# Reshaping a nanobody against a lysozyme inhibitor

Our target is a C-type lysozyme inhibitor domain-containing protein from Vibrio nereis: MNSKWLTVGALASFVVGCAQSQHKTEYLTYHCEAEKSFEVAYFPEKESAILRVSGQPYPLIQVPSGSGARYILDDKTTAENAITLYTKGNEARLELEQSVYKNCKTD

Our binder starts as this nanobody: EVQLVESGGGLVQPGGSLRLSCVGSGRTLRTNPVGWYRQAPGQEPEFLARIYGRRITNYADSVKGRFTISRDLAKSTVYLQMDYLKPEDTAVYYCNAFDEGRFGEAWGQGTQVTVSS

Structure prediction before any mutation:
């Protein structure tokens, strides 16, 4: 391999570096019954997520589940209301306070 | 598949107390959220209380202070203690949990509570 191709290798490295700009949080939007919606950003390697409902963020942690995935409010937060998020494929169910968001789907 | 069975309903005088039980199959009722609802004839179902994990609870304003939800992790059982019962508490009482395997609601068949002299 001759040294003239080092500049081409730098170009490929910059393409990979541009991909790093995509580490920004990506939210999936779920659309539910009764025109309700919420957004979730998943962090699989951390077994966590951030839920956003009406712009309010809630940190979630993944817990053992028999099927699909189950997330609960991070115990470190002192939120007044309990939260449970269930997901399976593109489907979700959110239990937030006294409310249940049913039959939620994302693209 | 989650199966739920309510029990403990009956006839009670105003001011009395009842404790309802919700027994679940498998381990679903150990830590999964469980809710209690009631429905009187001709009425929409009404949320009463929900328990998350071991001790986090949420109550409807209409029953706060009179009703207490709790669970026994070893028995996979959730309880609704109902104190100071009134005639307007007359209804069929249901427990509810989400069945993660079916990805759908699981309901018991209900237990009748009648508050009358």
């Amino acid at each position: 391999m001759n040294s003239k191709w080092l500049t081409v290798g730098a170009l490929a490295s910059f393409v990979v570096g541009c991909a790093q700009s995509q580490h920004k949080t990506e939210y999936l939007t779920y659309h539910c019954e009764a025109e309700k919606s919420f957004e979730v950003a998943y962090f699989p390697e951390k077994e966590s997520a951030i839920l956003r409902v009406s712009g309010q963020p809630y940190p979630l942690i993944q817990v053992p589940s028999g099927s699909g995935a189950r997330y609960i409010l991070d115990d470190k937060t002192t939120a007044e209301n309990a939260i449970t998020l269930y997901t399976k494929g593109n489907e979700a169910r959110l239990e937030l306070e006294q409310s249940v968001y049913k039959n939620c789907k994302t693209d | 598949e989650v199966q739920l069975v309510e029990s403990g309903g009956g006839l009670v005088q105003p001011g009395g107390s009842l404790r309802l039980s919700c027994v679940g199959s498998g381990r679903t009722l150990r830590t999964n959220p469980v809710g209690w609802y009631r429905q009187a004839p001709g009425q929409e179902p009404e949320f009463l209380a929900r328990i998350y994990g071991r001790r986090i609870t949420n109550y409807a304003d209409s029953v706060k202070g009179r009703f207490t939800i709790s669970r026994d992790l070893a028995k996979s059982t959730v309880y609704l203690q109902m104190d100071y019962l009134k005639p307007e508490d007359t209804a069929v009482y249901y427990c509810n949990a989400f069945d993660e395997g079916r990805f759908g609601e699981a309901w018991g068949q209900g237990t009748q509570v009648t508050v009358s002299s």

The site is a set of target strands carrying Arg70, Tyr86, Arg93 and Glu95, flanked by loops around Ser65 and Glu97. The nanobody's CDR3 loop covers the target's Tyr86 and Arg93, CDR1 reaches Arg70, and CDR2 meets Ala82, Glu97 and Gln98.

Every structure and binding effect we discuss comes from computational prediction, not laboratory measurement. Each round mutates the best design so far, always on the nanobody, and numbering is sequential along each chain.

## Round 1

We begin with Tyr59 to Phe in CDR2 and Gly101 to Asp in CDR3. The original residues hydrogen-bond through their backbones to target Gln98 and Lys88, respectively.

The pair is predicted to be beneficial, and we keep both. Those bonds survive, and Asp101 adds hydrogen bonds to the side chain and backbone of target Ser67. A carboxylate suits that polar loop, though neither mutation is tested alone.

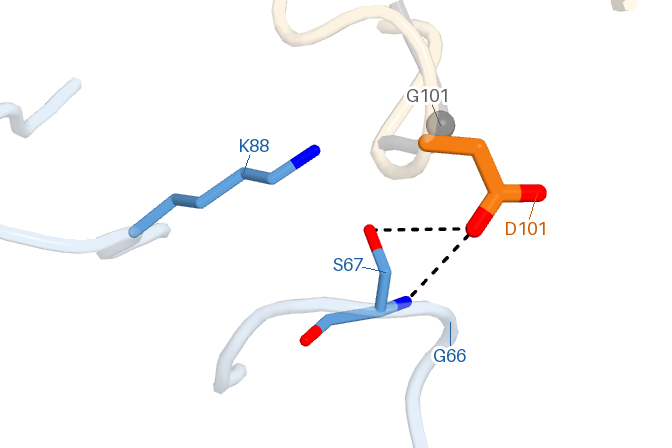
Gly101 (gray) to Asp (orange), with target Gly66, Ser67 and Lys88 in blue. The close-ups each come from a single predicted structure, whose polar contacts are dashed; the text goes by what most predictions agree on, which may be fewer bonds.

## Round 2

Next is Thr57 to Ala, at a CDR2 position with no consistent target contact.

This design ranks higher, so Ala57 stays. Alanine makes no lasting contact either, leaving the gain unexplained.

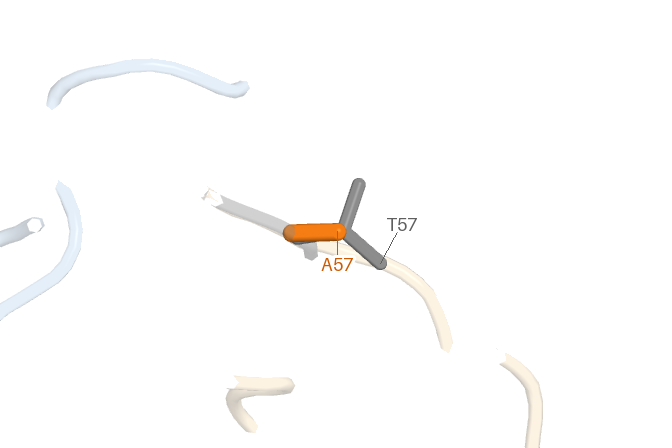
Thr57 to Ala, with no target residue near enough to draw.

## Round 3

Now we combine Arg27 to Asn in CDR1 with Asn96 to His in CDR3. Arg27 has no regular partner, while Asn96 grazes target Arg93.

The result scores far below the best design so far. Contacts at both positions look unchanged, but binder Arg50 loses its bond to target Gln98, and binder Tyr52 comes away from Ile83 and Glu95. The harm may be indirect, and could come from either mutation.

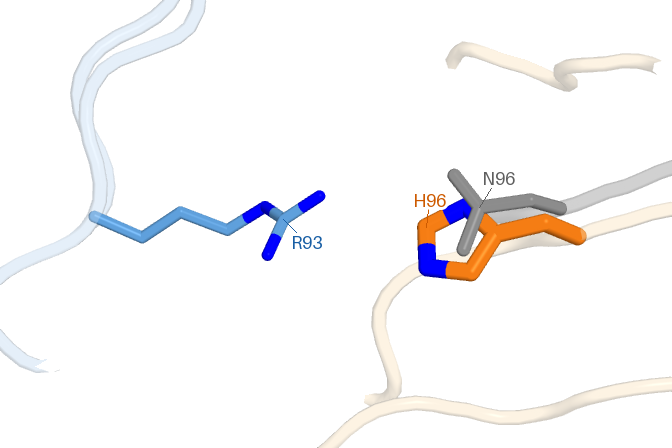
Asn96 to His beside target Arg93.

## Round 4

Consider Phe98 to Trp, which enlarges a CDR3 ring resting against target Tyr86 and Arg93.

It ranks lower. Tryptophan keeps both partners, yet target Arg70 loses a hydrogen bond from binder Thr31 and a salt bridge from binder Glu100. Perhaps the bigger ring nudges its neighbors in this design.

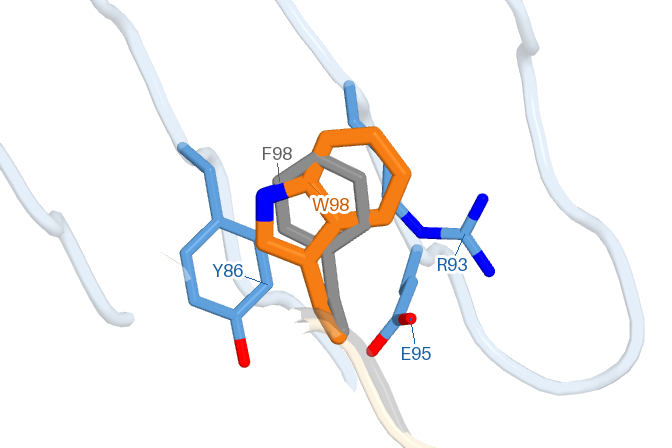
Phe98 to Trp among target Tyr86, Arg93 and Glu95.

## Round 5

Arg50 to His changes a CDR2 residue that hydrogen-bonds to the target backbone at Glu97 and Gln98.

The mutation is predicted to be strongly deleterious. Histidine only brushes Glu97, and packing against target Ile83 and Thr84 is also lost. The shorter side chain probably cannot reach the backbone oxygens as arginine does.

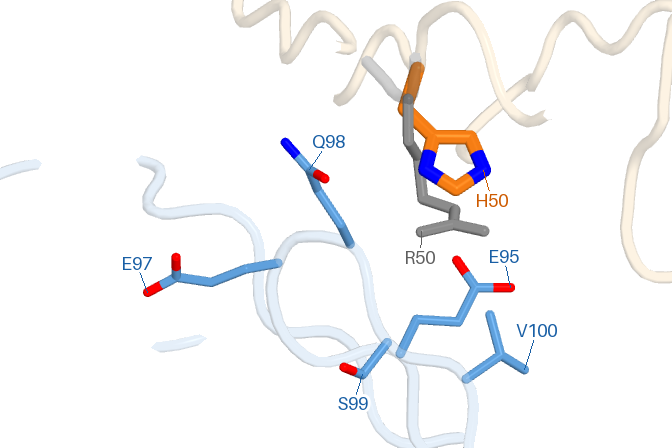
Arg50 to His near target Glu95, Glu97 and Gln98.

## Round 6

Here we pair Arg27 to Pro with Phe98 to Asn. The arginine has no stable contact, and the phenylalanine lies against target Tyr86 and Arg93.

The variant ranks far lower, and its placement on the target cannot be predicted reliably. Losing the ring is a plausible cause, but proline could also distort CDR1.

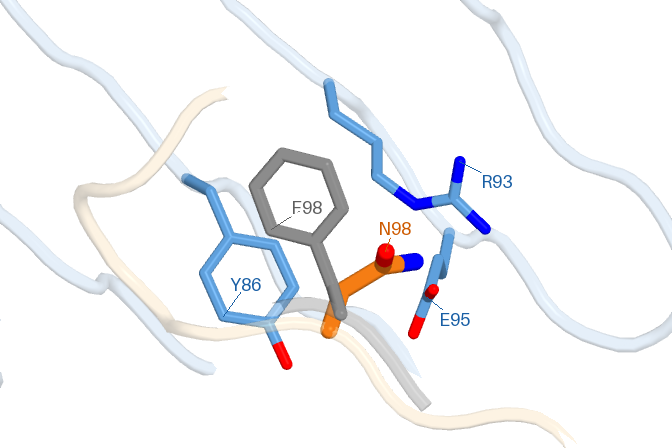
Phe98 to Asn, overlaid on the earlier pose, with target Tyr86, Arg93 and Glu95.

## Round 7

What about Phe98 to His alone, offering target Tyr86 and Arg93 a different ring?

It scores far below the best design so far, again without a dependable binding geometry. Histidine is smaller and more polar, which suggests that this spot needs a substantial hydrophobic face.

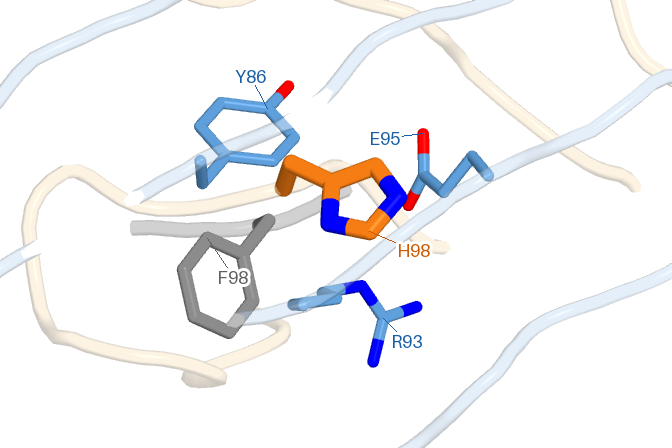
Phe98 to His, overlaid on the earlier pose, with target Tyr86, Arg93 and Glu95.

## Round 8

In CDR1, Asn32 to Leu replaces a hydrogen-bond partner of target Arg70.

The predicted effect is strongly deleterious. Leucine merely skims target Arg70 and Tyr86, while binder Thr31 loses its bond to Arg70 and binder Tyr52 leaves target Glu95. The contacts cannot tell us which loss, if any, is responsible.

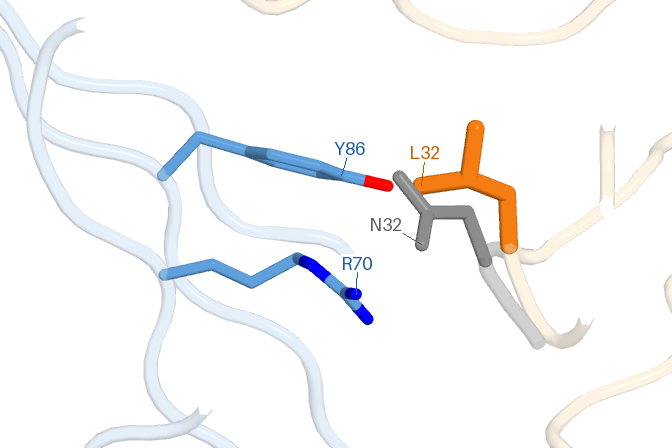
Asn32 to Leu beside target Arg70 and Tyr86.

## Round 9

Back in CDR2, we try Asn58 to Arg. The asparagine leans on target Glu97.

This scores above the best design so far, and we carry it forward. Arginine forms a salt bridge with target Glu97, hydrogen-bonds to the Glu80 backbone, and lies along Ala82, Glu97 and Gln98. A long, positive side chain likely suits this acidic patch well enough to outweigh the bonds to Gln98 that binder Arg50 and Phe59 give up.

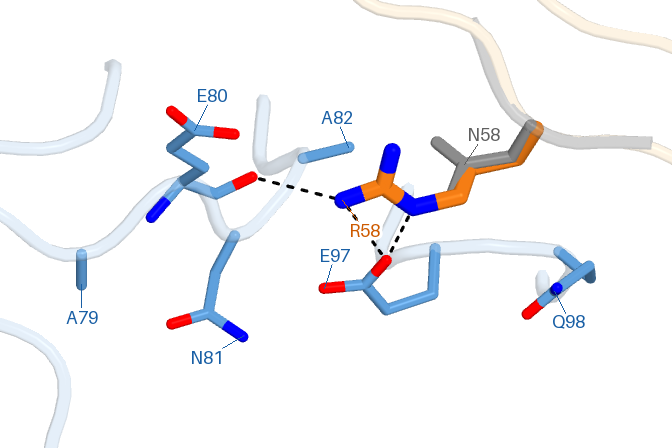
Asn58 to Arg among target Glu80, Ala82, Glu97 and Gln98.

## Round 10

We turn to Asn32 to Met. The asparagine now both hydrogen-bonds to target Arg70 and rests against it.

The mutation is predicted to be neutral and is not kept. Methionine only grazes target Arg70 and Tyr86, while binder Tyr52 gains contact with target Glu97. The asparagine's hydrogen bond seems dispensable here.

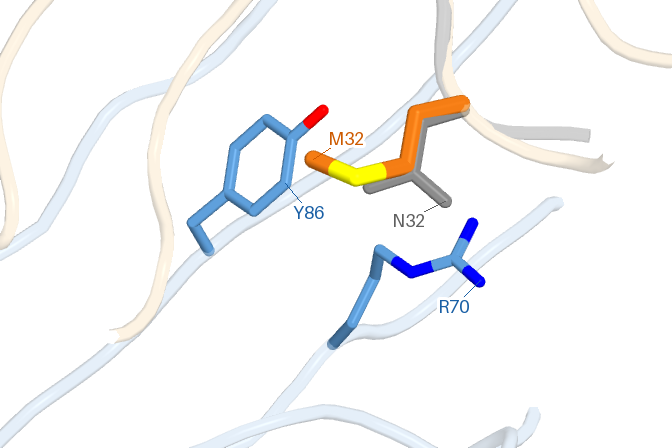
Asn32 to Met beside target Arg70 and Tyr86.

## Round 11

Arg54 to Ala comes together with Phe59 to Tyr, both in CDR2. Arg54 has no persistent partner, and Phe59 just brushes target Gln98.

The pair ranks about level, so we keep neither. Both positions remain largely out of contact, which may explain their tolerance.

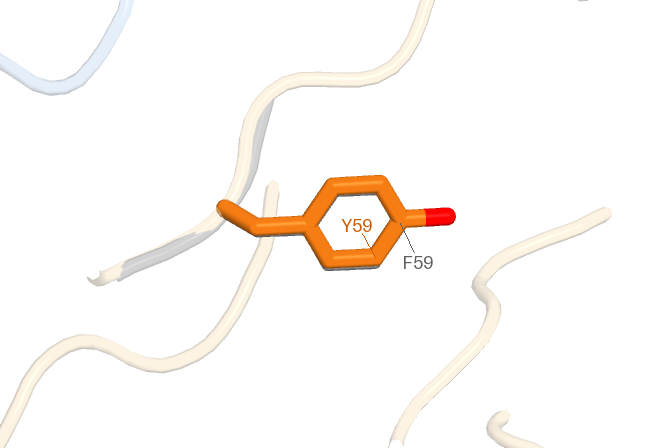
Phe59 to Tyr, with no target residue near enough to draw.

## Round 12

Phe103 to Val alters a CDR3 residue nestled against target Tyr86, Thr87, Lys88, Glu91 and Ala92.

The design ranks far lower. The nanobody is modelled in a different pose, with Val103 against target Phe43. Valine is presumably too small to cover the surface the ring spans.

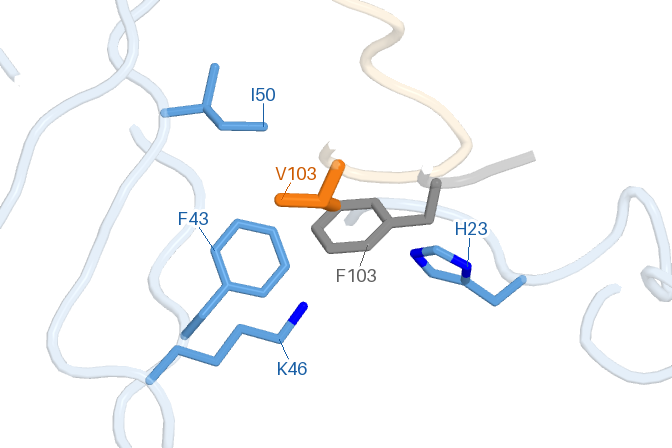
Phe103 to Val near target Phe43 and Lys46, with the old binder overlaid on the new pose.

## Round 13

Asn32 to Ser puts a smaller polar group where asparagine meets target Arg70.

It scores about the same, and Asn32 stays. Serine scarcely reaches target Arg70 and Tyr86, while binder Arg50 gains a salt bridge to target Glu95. Why does leucine fare so differently? Its branched shape could matter, or its being tested before Arg58 arrives.

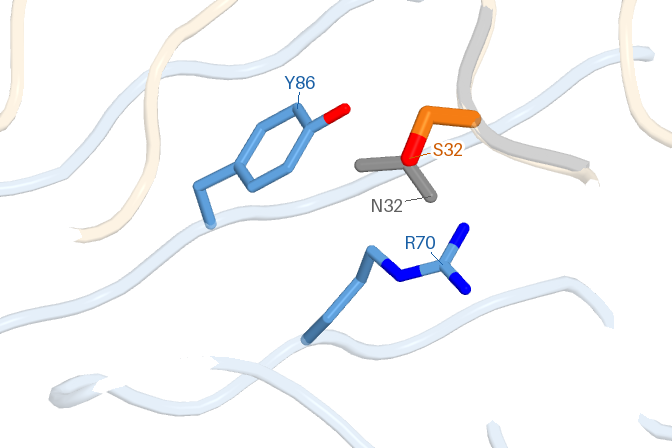
Asn32 to Ser beside target Arg70 and Tyr86.

## Round 14

We revisit Phe98 to Trp, now with binder Arg58 present. The phenylalanine still sits against target Tyr86 and Arg93.

This time the prediction is neutral, and we retain Phe98. Tryptophan holds the same partners, although CDR1 loses some packing against target Arg70 and Glu95. Its cost apparently depends on the surrounding design.

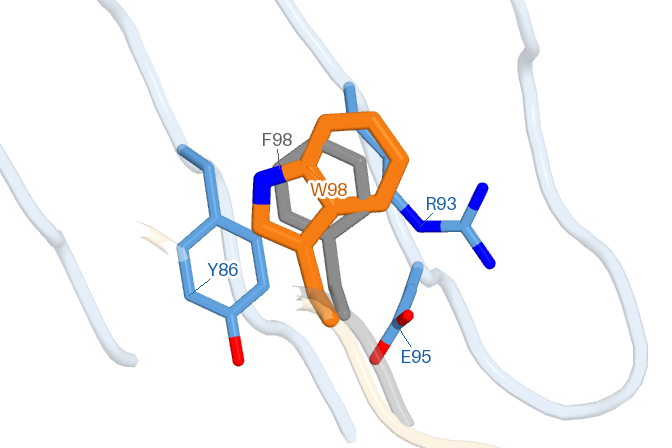
Phe98 to Trp with target Tyr86, Arg93 and Glu95.

## Round 15

Pro33 to Ile changes a CDR1 residue touching target Thr84 and Glu95.

This is predicted to be strongly deleterious. Isoleucine keeps only Glu95, the pose shifts, and binder Asn32 and Phe47 lose target Arg70 and Gln98, respectively. Proline's compact, rigid ring may help seat the nanobody.

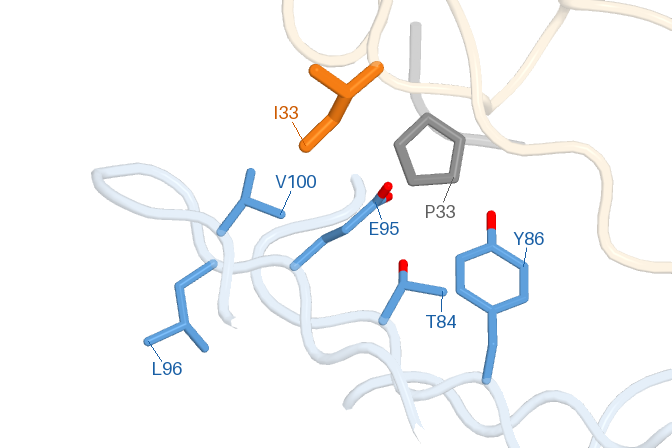
Pro33 to Ile near target Thr84, Tyr86 and Glu95.

## Round 16

With Phe103 to Glu, a negative charge replaces the ring lying across the target strands around Tyr86, Lys88 and Ala92.

The variant scores far below the best design so far. The pose changes, with Glu103 touching target Phe43 and forming a salt bridge with Lys46. As with valine, losing the broad ring probably dislodges the nanobody.

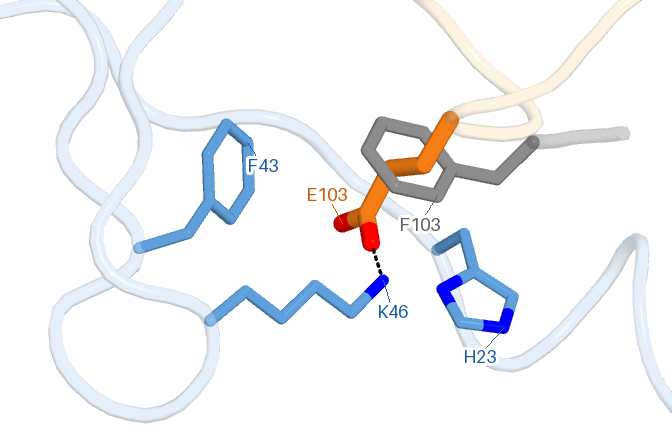
Phe103 to Glu near target His23, Phe43 and Lys46, with the old binder overlaid on the new pose.

## Round 17

Take Arg27 to His with Glu100 to His. Arg27 now touches target Gly66. Glu100, in CDR3, forms a salt bridge with target Arg70, hydrogen-bonds to Gly66 and Ser67, and contacts Ser65 and Tyr86.

Together they rank far lower. His27 has no lasting contact. His100 hydrogen-bonds to target Ser65, Ser67 and Thr87, but the salt bridge disappears, as does binder Asn32's hold on Arg70. Charge pairing may matter more than the new contacts, though we cannot separate the two mutations.

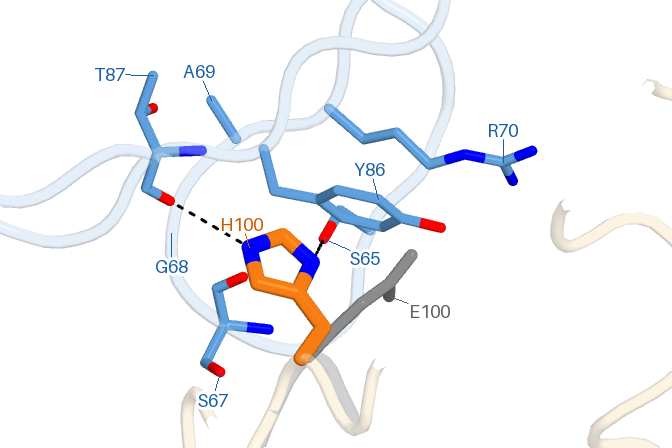
Glu100 to His among target Ser65, Ser67, Arg70, Tyr86 and Thr87.

## Round 18

Tyr52 to Pro is paired with Arg58 to Lys in CDR2. Tyr52 lies against target Ala82, Ile83 and Glu95 and bonds to the Leu96 and Glu97 backbone. Arg58 engages target Glu80, Ala82, Glu97 and Gln98.

The combination is predicted to be strongly deleterious. Proline retains only Ala82, and lysine, despite its charge, merely grazes Gln98. Either set of losses could account for the drop.

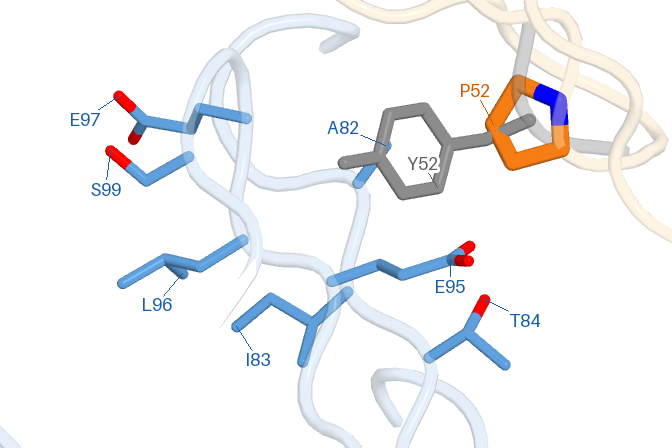
Tyr52 to Pro near target Ala82, Ile83, Glu95, Leu96 and Glu97.

## What this target wants

The best design overall carries Thr57 to Ala, Asn58 to Arg, Tyr59 to Phe and Gly101 to Asp. It ranks far higher than the start, with a confidently predicted interface: EVQLVESGGGLVQPGGSLRLSCVGSGRTLRTNPVGWYRQAPGQEPEFLARIYGRRIARFADSVKGRFTISRDLAKSTVYLQMDYLKPEDTAVYYCNAFDEDRFGEAWGQGTQVTVSS

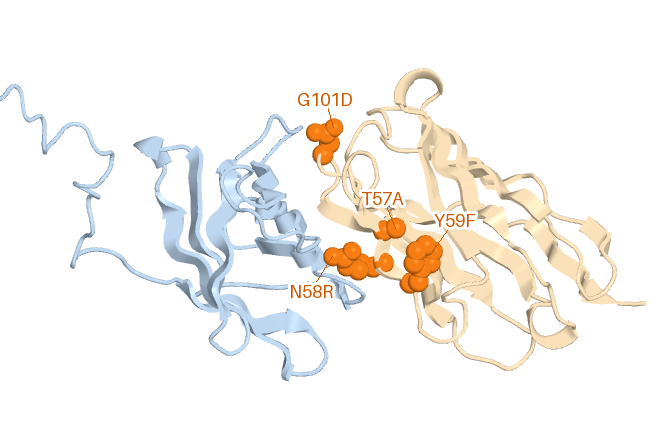
The whole complex, with the target pale blue, the binder pale orange and the mutated side chains as orange spheres.

The predictions favor large hydrophobic rings at binder positions 98 and 103, around target Tyr86. Phenylalanine suits both, and tryptophan at 98 is at best neutral. Beside them, the favored design places acidic residues at 100 and 101, facing target Arg70 and Ser67, although that evidence comes from paired mutations.

Toward the acidic loop around target Glu97, the predictions favor arginine at binder positions 50 and 58, probably for its reach and its ability to bond to backbone oxygens. Binder Pro33 is worth preserving, and so, less certainly, is Tyr52. Binder positions 54 and 59 look tolerant, 32 accepts asparagine, methionine or serine, and alanine is preferred to threonine at 57 for no visible reason.

On the binder, the predictions argue against small or polar replacements for the two phenylalanines, histidine at 50, isoleucine at 33 and, in the one setting tested, leucine at 32. They also caution against trusting a new contact on its own, since a variant can gain a salt bridge or fresh hydrogen bonds and still rank far lower.